Researcher: How does this antibody Fv sit on its target, a CHY-type domain-containing protein?

Target: MKRVYGKQIDRQTRCIHYSTEKDIIAIKFHCCKKFYPCYQCHQESEAHAISVWPSDQFGERAILCGVCGYEHTIRAYLETDRCLKCHSVFNEGCKFHYHLYFEKD

Starting design: VH: QVQLQQPGAELVKPGTSMKLSCKASGYTFDDYAMHWVKQRPGQGLEWIGMIFPKTDFIKYNENFKSKATLTVDKSSSTAYMQFSSLTSEDSAVYYCVRETDDEVNFDYALDYWGQGTTLTVSS VL: DIVLTQSPASLAVSLGQRATISCRASESVTSRLLHFLHWYQQKPGQPPKLLIFRASTRASGIPVRFSGSGSRTDFTLTINPVEADDVATYYCHQDYSGPKTFGSGTKLEIK

Here is the predicted structure of the unmutated complex.
């Protein structure tokens, strides 16, 4: 499994900010190419300005499933509510935060 | 060309342990999940579990968790299923099956099947 | 566990006619627009062969006379026209959640 940065990261990539059973993904941030469980972990750990993934880069494998270690492309992640490899269910609320990580439209 | 080689048949006595092999070729072994499926004669198919060699993730069907252990040898591209204490109920054909990984078509189906090992547990 | 109920258990169809096989899931196997429901063909002495994945997409090399449809809990495999080579047992399969499961199978015969 890729290294995941942040605060109090468990084996399935939960963090101090999001630790429910379904908080099982980590996101590779466009600006630094590091995996963090959430936006807040990145903001608390990095001093640089955040940038979002442009839509022509949605083929990048930037979404890590913390259960099985499979890396999804951004395009595939945006189409599913669960890991396409192990079928672990993602937190439904994640879709309301896509704009923090990925270009809209 | 993707190939999964399994021994054709195994005859064993009840109460023994046994390890079935599945040697893969024609693809990058670590990148694809391997599954195991049981089929008793004239009956349907039962999923046993899967292993993802890249991350060593294993998922079992609860009905098989005390019966089977899944492992891989990445250096030889070989998947194994080891049985604990065989009974006549374990007599079946056992398939290893490779899962697809095609993100463009959302294709994660069980696409490449071994020919199966016919296991006979008989006293 | 998600139970897949196939009907009928066996089916006899004349050459050139339509065969219709049903698969009902005990709970939805659809996530947004993705259907985690697949169809397999198995002939005696052979491993299963993938026909249709994600409910309606033919696997490579599968003739157009095989088609699939459905969503959520209700799915159909259609073989039209039926040919002699289609004598086999057909299974539906889900990989949506829990242990992956298969239907009990539908045996197709030529009458």
């Amino acid at each position: 499994m890729k290294r995941v940065y942040g605060k109090q990261i468990d084996r399935q990539t939960r963090c101090i900010h999001y630790s429910t059973e379904k908080d099982i993904i980590a996101i590779k941030f466009h600006c630094c190419k590091k995996f963090y469980p959430c936006y807040q972990c990145h903001q608390e750990s990095e001093a640089h300005a955040i940038s979002v993934w442009p839509s022509d880069q949605f083929g990048e494998r930037a979404i890590l499933c913390g259960v099985c270690g499979y890396e999804h492309t951004i395009r595939a992640y945006l189409e599913t509510d669960r890991c396409l490899k192990c079928h672990s269910v993602f937190n439904e609320g994640c879709k309301f935060h896509y704009h923090l990580y990925f270009e809209k439209d | 060309q993707v190939q999964l080689q399994q021994p054709g048949a195994e005859l064993v006595k009840p109460g023994t342990s046994m390890k079935l092999s599945c040697k893969a070729s024609g693809y990058t072994f670590d990148d694809y999940a391997m599954h195991w499926v049981k089929q008793r004669p004239g009956q349907g198919l039962e999923w046993i579990g899967m292993i993802f060699p890249k991350t060593d993730f294993i998922k079992y069907n609860e009905n098989f968790k005390s019966k089977a252990t899944l492992t891989v040898d990445k250096s030889s591209s070989t998947a194994y299923m080891q049985f604990s204490s065989l009974t006549s109920e374990d007599s079946a054909v056992y398939y290893c099956v490779r899962e697809t990984d095609d993100e463009v078509n959302f294709d994660y189906a069980l696409d490449y099947w071994g020919q199966g090992t016919t296991l006979t547990v008989s006293s | 566990d998600i139970v897949l109920t196939q009907s009928p258990a066996s089916l006899a169809v004349s050459l050139g006619q339509r065969a219709t096989i049903s698969c009902r899931a005990s709970e939805s196997v659809t996530s947004r627009l993705l259907h985690f429901l697949h169809w397999y063909q198995q002939k005696p002495g052979q491993p299963p062969k993938l026909l249709i994945f994600r409910a309606s997409t033919r696997a490579s090399g599968i003739p157009v006379r095989f088609s699939g449809s459905g969503s959520r809990t209700d799915f159909t495999l259609t073989i039209n026209p039926v040919e002699a080579d289609d004598v086999a047992t057909y299974y539906c399969h889900q990989d949506y959640s829990g242990p992956k499961t298969f239907g009990s199978g539908t045996k197709l015969e030529i009458k």

Modeller: The structures and binding effects here are computed, with none tested experimentally. Numbering is sequential along each chain; binder residues are marked heavy or light, and the rest are the target's. Heavy CDR-H2 covers Val67 to Tyr70, while CDR-H3 brings acids to Arg61 and Lys85 and aromatic rings to Leu84. The light chain meets the stretch from Leu78 to His87. This design is our initial reference.

Researcher: Take heavy serine in place of Lys59, leucine in place of Asp101 and valine in place of Glu103, with light histidine in place of Tyr96. The originals bond to Cys86, Lys85, Arg61 and Arg82, respectively. Does binding improve?

Modeller: No, it's predicted to be far worse, with no reliable pose. Removing two salt bridges probably contributes.

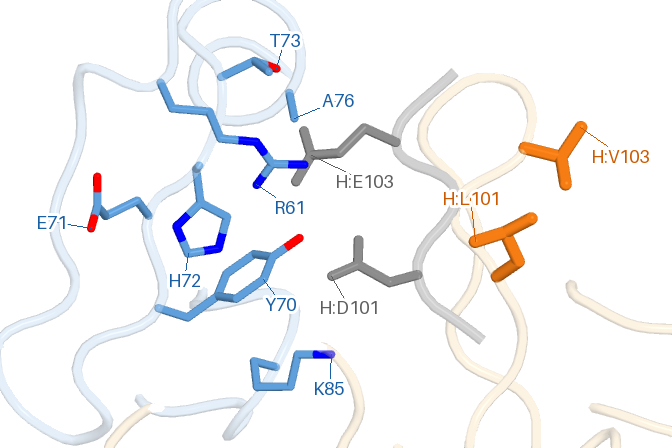
Heavy Val103 and Leu101 overlaid on the reference pose near Arg61, Tyr70 and Lys85, with old side chains gray, new ones orange and target residues blue. Here and below, any dashes link polar atoms that lie close in one sampled model; the discussion ignores those that don't recur across predictions.

Researcher: Does heavy leucine in place of Tyr108, which lies against Tyr70 and Leu84, cost anything alongside light tryptophan in place of Ser97, which grazes Arg82?

Modeller: Yes, predicted binding falls. The leucine keeps both partners and the tryptophan reaches Val89, but heavy Phe106 leaves Leu84 and light Phe36 leaves Arg82 and His87. The neighbouring packing seems disturbed.

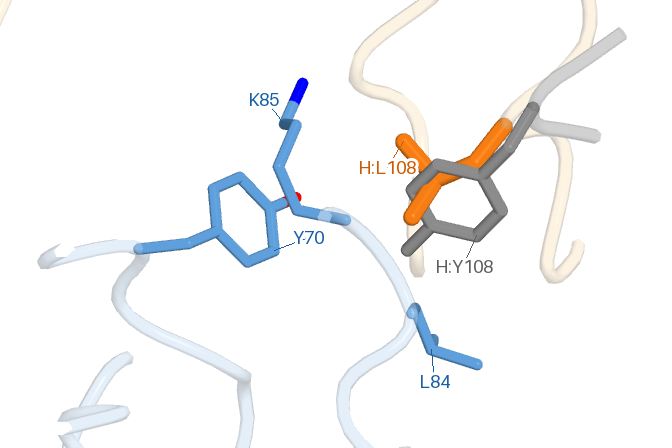
Heavy Leu108 with Tyr70 and Leu84.

Researcher: Next are heavy phenylalanine in place of Glu99, methionine in place of Val104 and tyrosine in place of Phe106, with light tryptophan in place of Leu34. Heavy Glu99 pairs with Lys85 and heavy Phe106 covers Ala76, Glu79 and Leu84; the others make glancing contact. Does binding rise, fall or hold?

Modeller: It falls sharply in the prediction, leaving no dependable pose. Lost charge pairing or added bulk could be responsible.

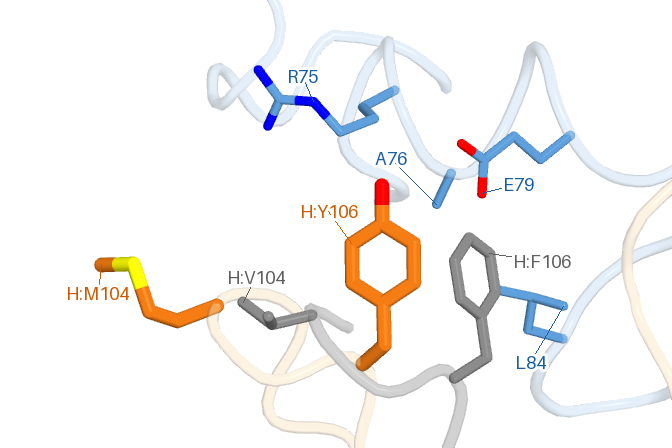
Heavy Tyr106 and Met104 near Arg75, Ala76 and Glu79.

Researcher: Consider heavy serine in place of Phe57, with light threonine in place of Leu34, leucine in place of Phe36 and glutamine in place of Tyr96. The heavy ring covers Val67, Cys68 and Cys86; both light rings meet Arg82. Better or worse?

Modeller: Much worse, as modelled, and its placement is uncertain. Losing three rings plausibly strips away too much packing surface.

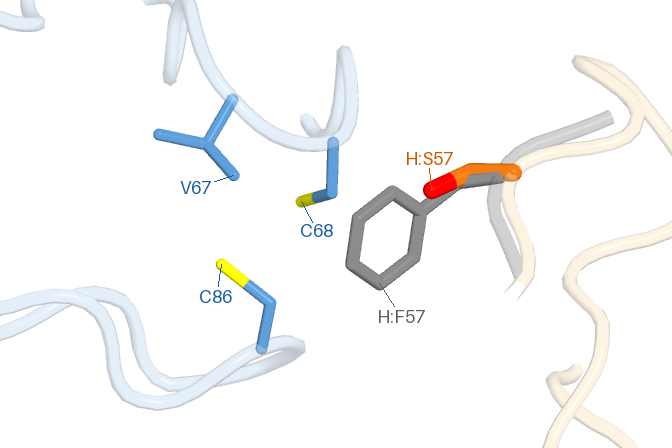
Heavy Ser57 overlaid on the reference pose near Val67, Cys68 and Cys86.

Researcher: Heavy Thr55 hydrogen-bonds to the Cys68 backbone. Does heavy asparagine in place of Thr55, with glutamate in place of neighbouring Phe57, improve binding?

Modeller: No, a large drop is predicted, without a convincing pose. A charge probably suits that valine and cysteine patch poorly.

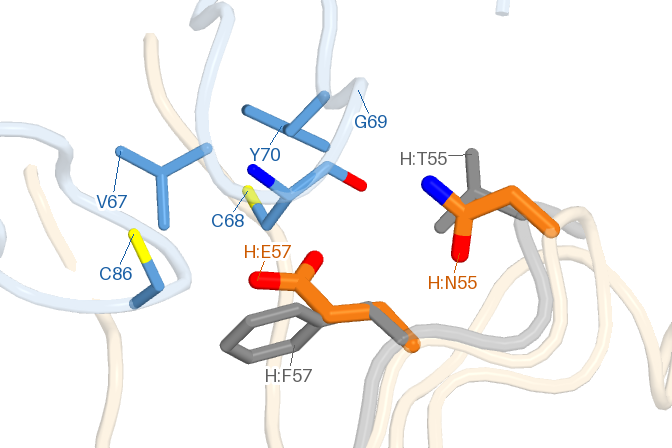
Heavy Glu57 and Asn55 overlaid on the reference pose near Val67 and Cys68.

Researcher: Is there a cost to heavy glutamate in place of Asp107, which has no steady contact, and phenylalanine in place of Tyr108, against Tyr70 and Leu84?

Modeller: No, it gains predicted binding and becomes the reference. The ring keeps its partners, heavy Phe52 gains Lys85 and heavy Glu103 packs against Tyr70. Shedding a hydroxyl may suit this nonpolar spot, though the glutamate, still without steady contact, could help indirectly.

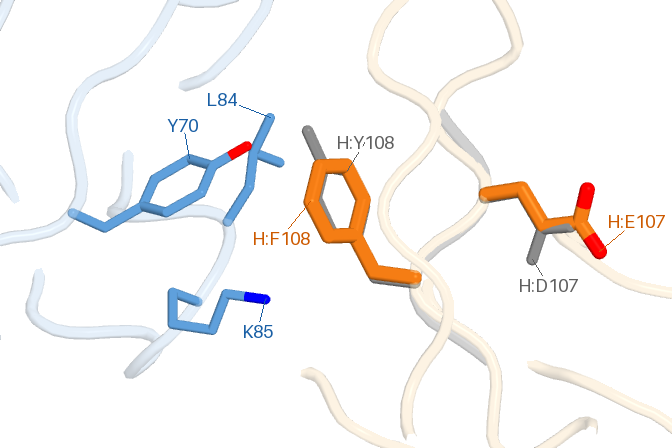
Heavy Phe108 and Glu107 near Tyr70 and Leu84.

Researcher: What about heavy proline in place of both Glu103 and Phe108, with light lysine in place of Arg32 and leucine in place of Lys100? The heavy pair share Tyr70; light Arg32 bonds to Leu78's backbone and light Lys100 brushes His87.

Modeller: Predicted binding is about level, so the reference stays. The prolines give up Tyr70 and heavy Asp101 loses its Lys85 bridge. The new lysine adds Glu79 and the leucine rests on His87, perhaps compensating.

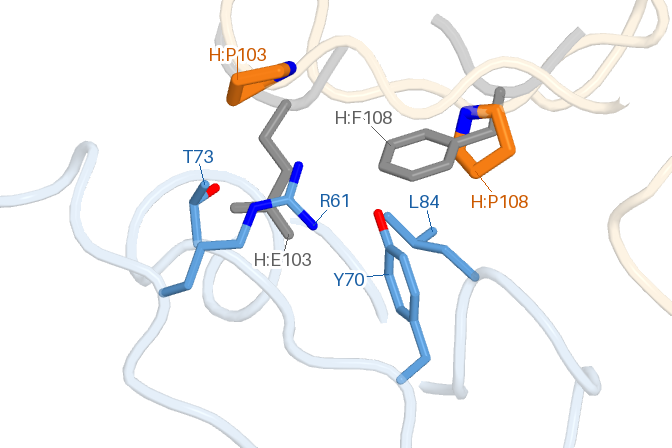
Heavy Pro103 and Pro108 near Arg61, Tyr70 and Leu84, with the old binder overlaid on the new pose.

Researcher: Suppose I order heavy tyrosine in place of Asp101 and tryptophan in place of Phe106, with light histidine in place of Leu34 and leucine in place of Asp95. The originals contact Lys85, Leu84, Thr80 and His87, respectively. Better or worse?

Modeller: Far worse by prediction, with no trustworthy pose. Crowding, or losing heavy Asp101's salt bridges, might explain it.

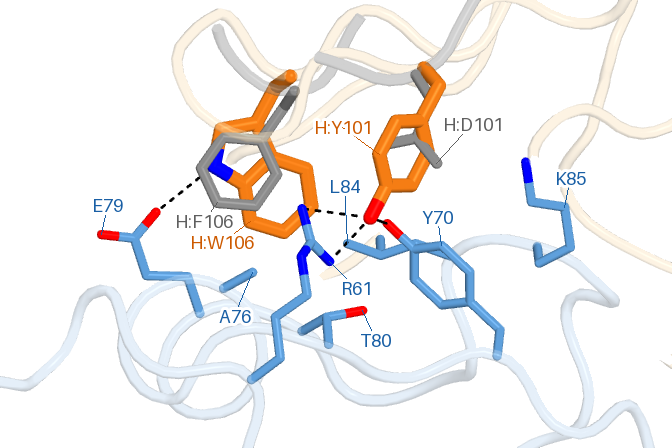
Heavy Tyr101 and Trp106 near Tyr70, Leu84 and Lys85.

Researcher: Take light lysine in place of Arg32 and leucine in place of Lys100 again, at Leu78 and His87. Add heavy tyrosine in place of Phe52, against Tyr70 and Lys85, and isoleucine in place of Asn105, which lacks steady contact. Does binding improve?

Modeller: Yes, in the prediction, and all four carry into the new reference. The lysine keeps its backbone bond and adds Glu79, while the leucine packs against His87; heavy contacts are unchanged. Lysine near an acid and a nonpolar group against a ring are plausible gains, but neither is isolated.

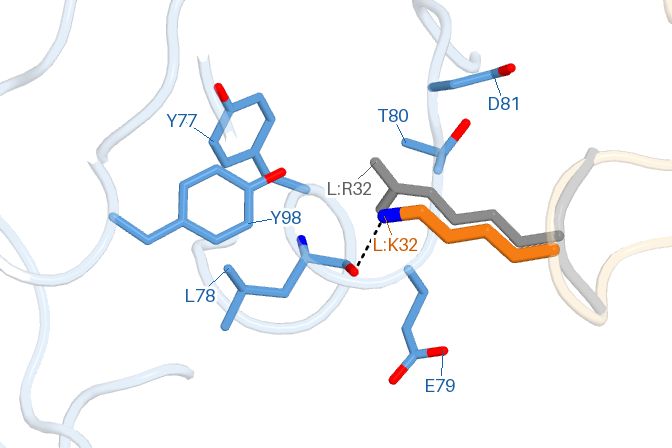
Light Lys32 with Leu78 and Glu79.

Researcher: Does heavy proline in place of Phe108, with light leucine in place of Phe36, cost anything? Both rings touch Leu84.

Modeller: Yes, a great deal of predicted binding. Both replacements only skim Leu84, heavy Asp101 loses its Lys85 bridge and heavy Glu103 leaves Tyr70. The rings may brace those polar contacts.

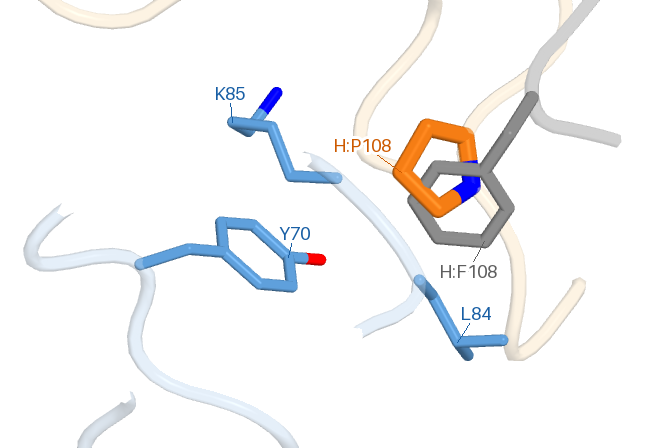
Heavy Pro108 near Tyr70 and Leu84.

Researcher: Now heavy threonine in place of Tyr52, aspartate in place of Glu99 and arginine in place of Glu103, with light glycine in place of Ser31. The first two meet Lys85, the third Arg61, and the serine bonds to Asp81. Which way does binding go?

Modeller: Steeply down, the prediction says, with no settled pose. Arginine facing Arg61 could repel, and the shorter side chains may not reach their partners.

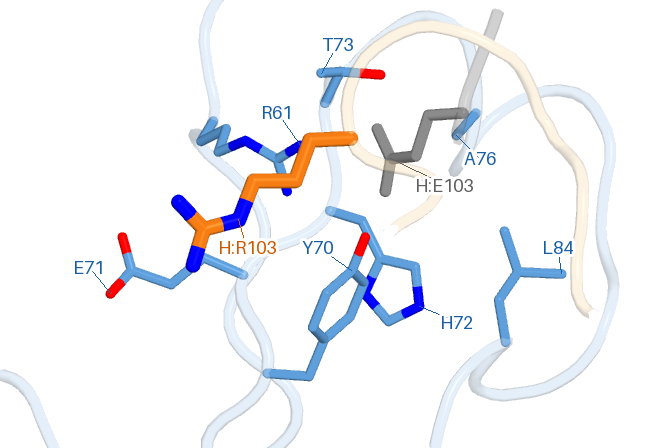
Heavy Arg103 overlaid on the reference pose near Arg61 and Tyr70.

Researcher: How does heavy aspartate in place of Thr100 compare, with light glutamate in place of Asp95, tryptophan in place of Tyr96 and tyrosine in place of Leu100? The originals graze Lys85, touch His87, bond to Arg82 and touch His87, respectively.

Modeller: Predicted binding is about the same, so the reference stands. The tyrosine adds hydrogen bonds to Cys86 and His87, while the tryptophan loses a side-chain bond to Arg82 and the glutamate loses His87 packing. These may cancel.

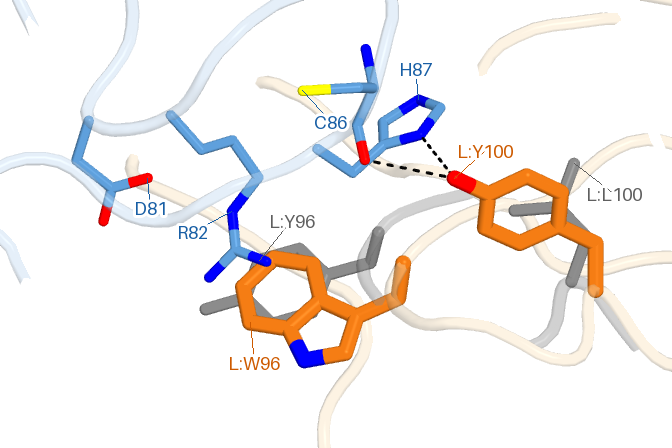
Light Trp96 and Tyr100 with Arg82, Cys86 and His87.

Researcher: Does heavy valine in place of Glu107, which lacks steady contact, help alongside proline in place of Phe108, against Tyr70 and Leu84?

Modeller: No, modelled binding worsens. Both reach Leu84, but neither packs against Tyr70. Heavy Asp101 trades Lys85 for Arg61, which heavy Glu103 loses, suggesting a rearranged loop.

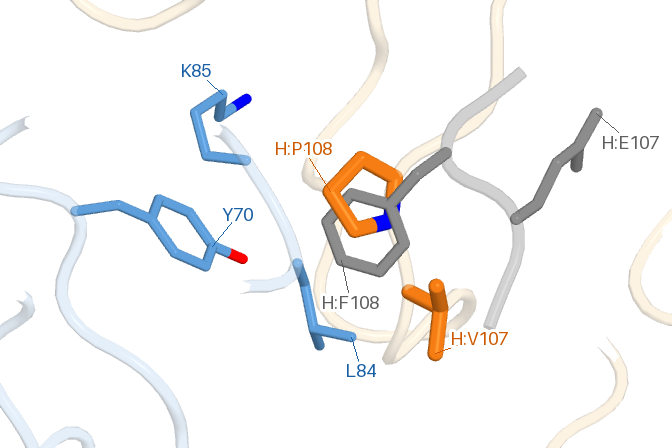
Heavy Pro108 and Val107 near Tyr70 and Leu84.

Researcher: Does that proline in place of heavy Phe108 cost anything with heavy serine in place of Ala33, which brushes Lys85?

Modeller: Yes, predicted binding drops. The serine hydrogen-bonds to Lys85, but the proline has no steady contact. Heavy Asp101 loses its Lys85 bridge, as in every mutant with this proline, so the swap may reshape CDR-H3.

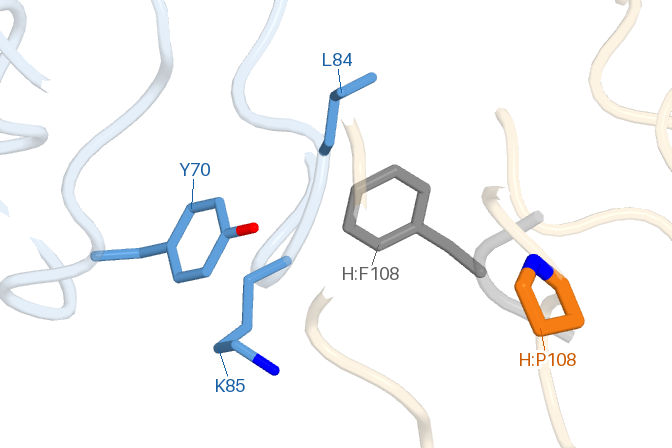
Heavy Pro108 near Leu84 and Lys85.

Researcher: Light Lys32 bonds to Leu78, and light Phe36 covers Arg82 and Leu84. What does light histidine in place of Lys32, with leucine in place of Phe36, do?

Modeller: It lowers predicted binding. The histidine touches Glu79 through Asp81 but loses the backbone bond, and the leucine makes no lasting contact. Both may be too short.

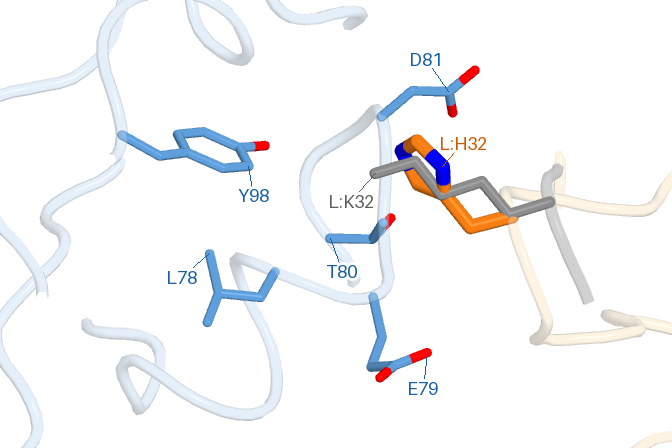
Light His32 near Leu78, Glu79 and Asp81.

Researcher: Is heavy serine in place of Thr55, at Cys68 and Gly69, better or worse with asparagine in place of Phe106, at Ala76, Glu79 and Leu84?

Modeller: Worse, as computed. The serine keeps the hydrogen bond without the packing, and the asparagine just grazes Glu79. Lost nonpolar surface is the likely cause.

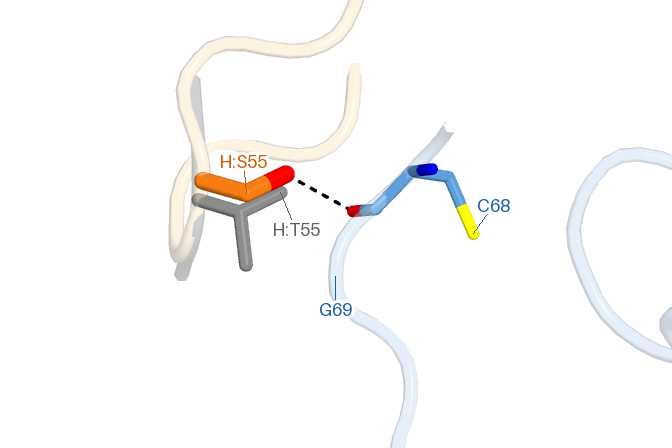
Heavy Ser55 with Cys68 and Gly69.

Researcher: Take heavy proline in place of Glu99, Lys85's partner, with light phenylalanine in place of Ser97, isoleucine in place of Gly98 and threonine in place of Leu100, all near His87. Does binding improve?

Modeller: No, it's predicted to be far worse, with no credible pose. The lost salt bridge or a distorted CDR-L3 could be responsible.

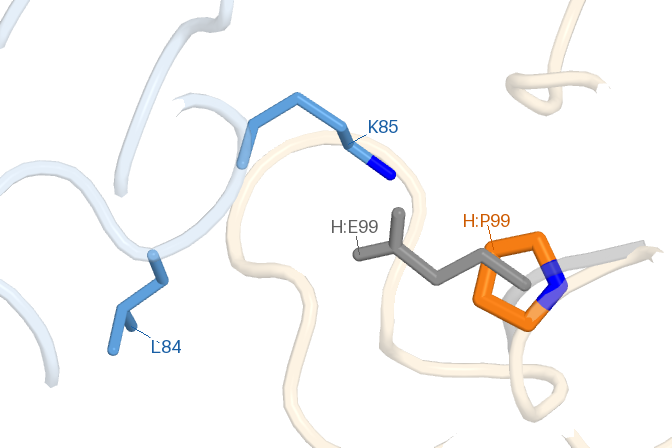
Heavy Pro99 overlaid on the reference pose near Lys85.

Researcher: Which design is best overall?

Modeller: The one with heavy Tyr52, Ile105, Glu107 and Phe108, plus light Lys32 and Leu100. Its modelled interface is confident, and it is predicted to bind better than the start.

Final design: VH: QVQLQQPGAELVKPGTSMKLSCKASGYTFDDYAMHWVKQRPGQGLEWIGMIYPKTDFIKYNENFKSKATLTVDKSSSTAYMQFSSLTSEDSAVYYCVRETDDEVIFEFALDYWGQGTTLTVSS VL: DIVLTQSPASLAVSLGQRATISCRASESVTSKLLHFLHWYQQKPGQPPKLLIFRASTRASGIPVRFSGSGSRTDFTLTINPVEADDVATYYCHQDYSGPLTFGSGTKLEIK

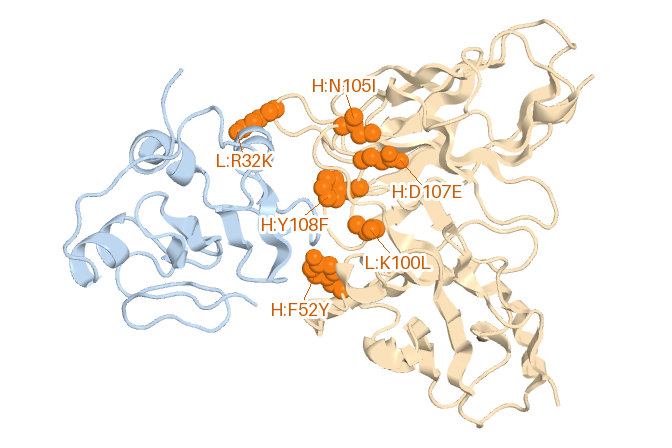
The final complex, with target pale blue, binder pale orange and changed side chains as orange spheres.

Researcher: What does this target want?

Modeller: The predictions favor acids at heavy 99 and 101 for Lys85, and aromatic rings at heavy 52, 57, 106 and 108 and light 36 and 96, covering Val67, Tyr70, Arg82 and Leu84. Heavy Glu103 suits Arg61, although one mutant holds level without it. They also favor heavy Thr55 and light Lys32 for backbone hydrogen bonds, and leucine or tyrosine at light 100 against His87. Avoid shrinking those rings, charging the Val67 patch, removing the Lys85 salt bridges or placing proline at heavy 108. Every mutant combines swaps, so each preference is an inference.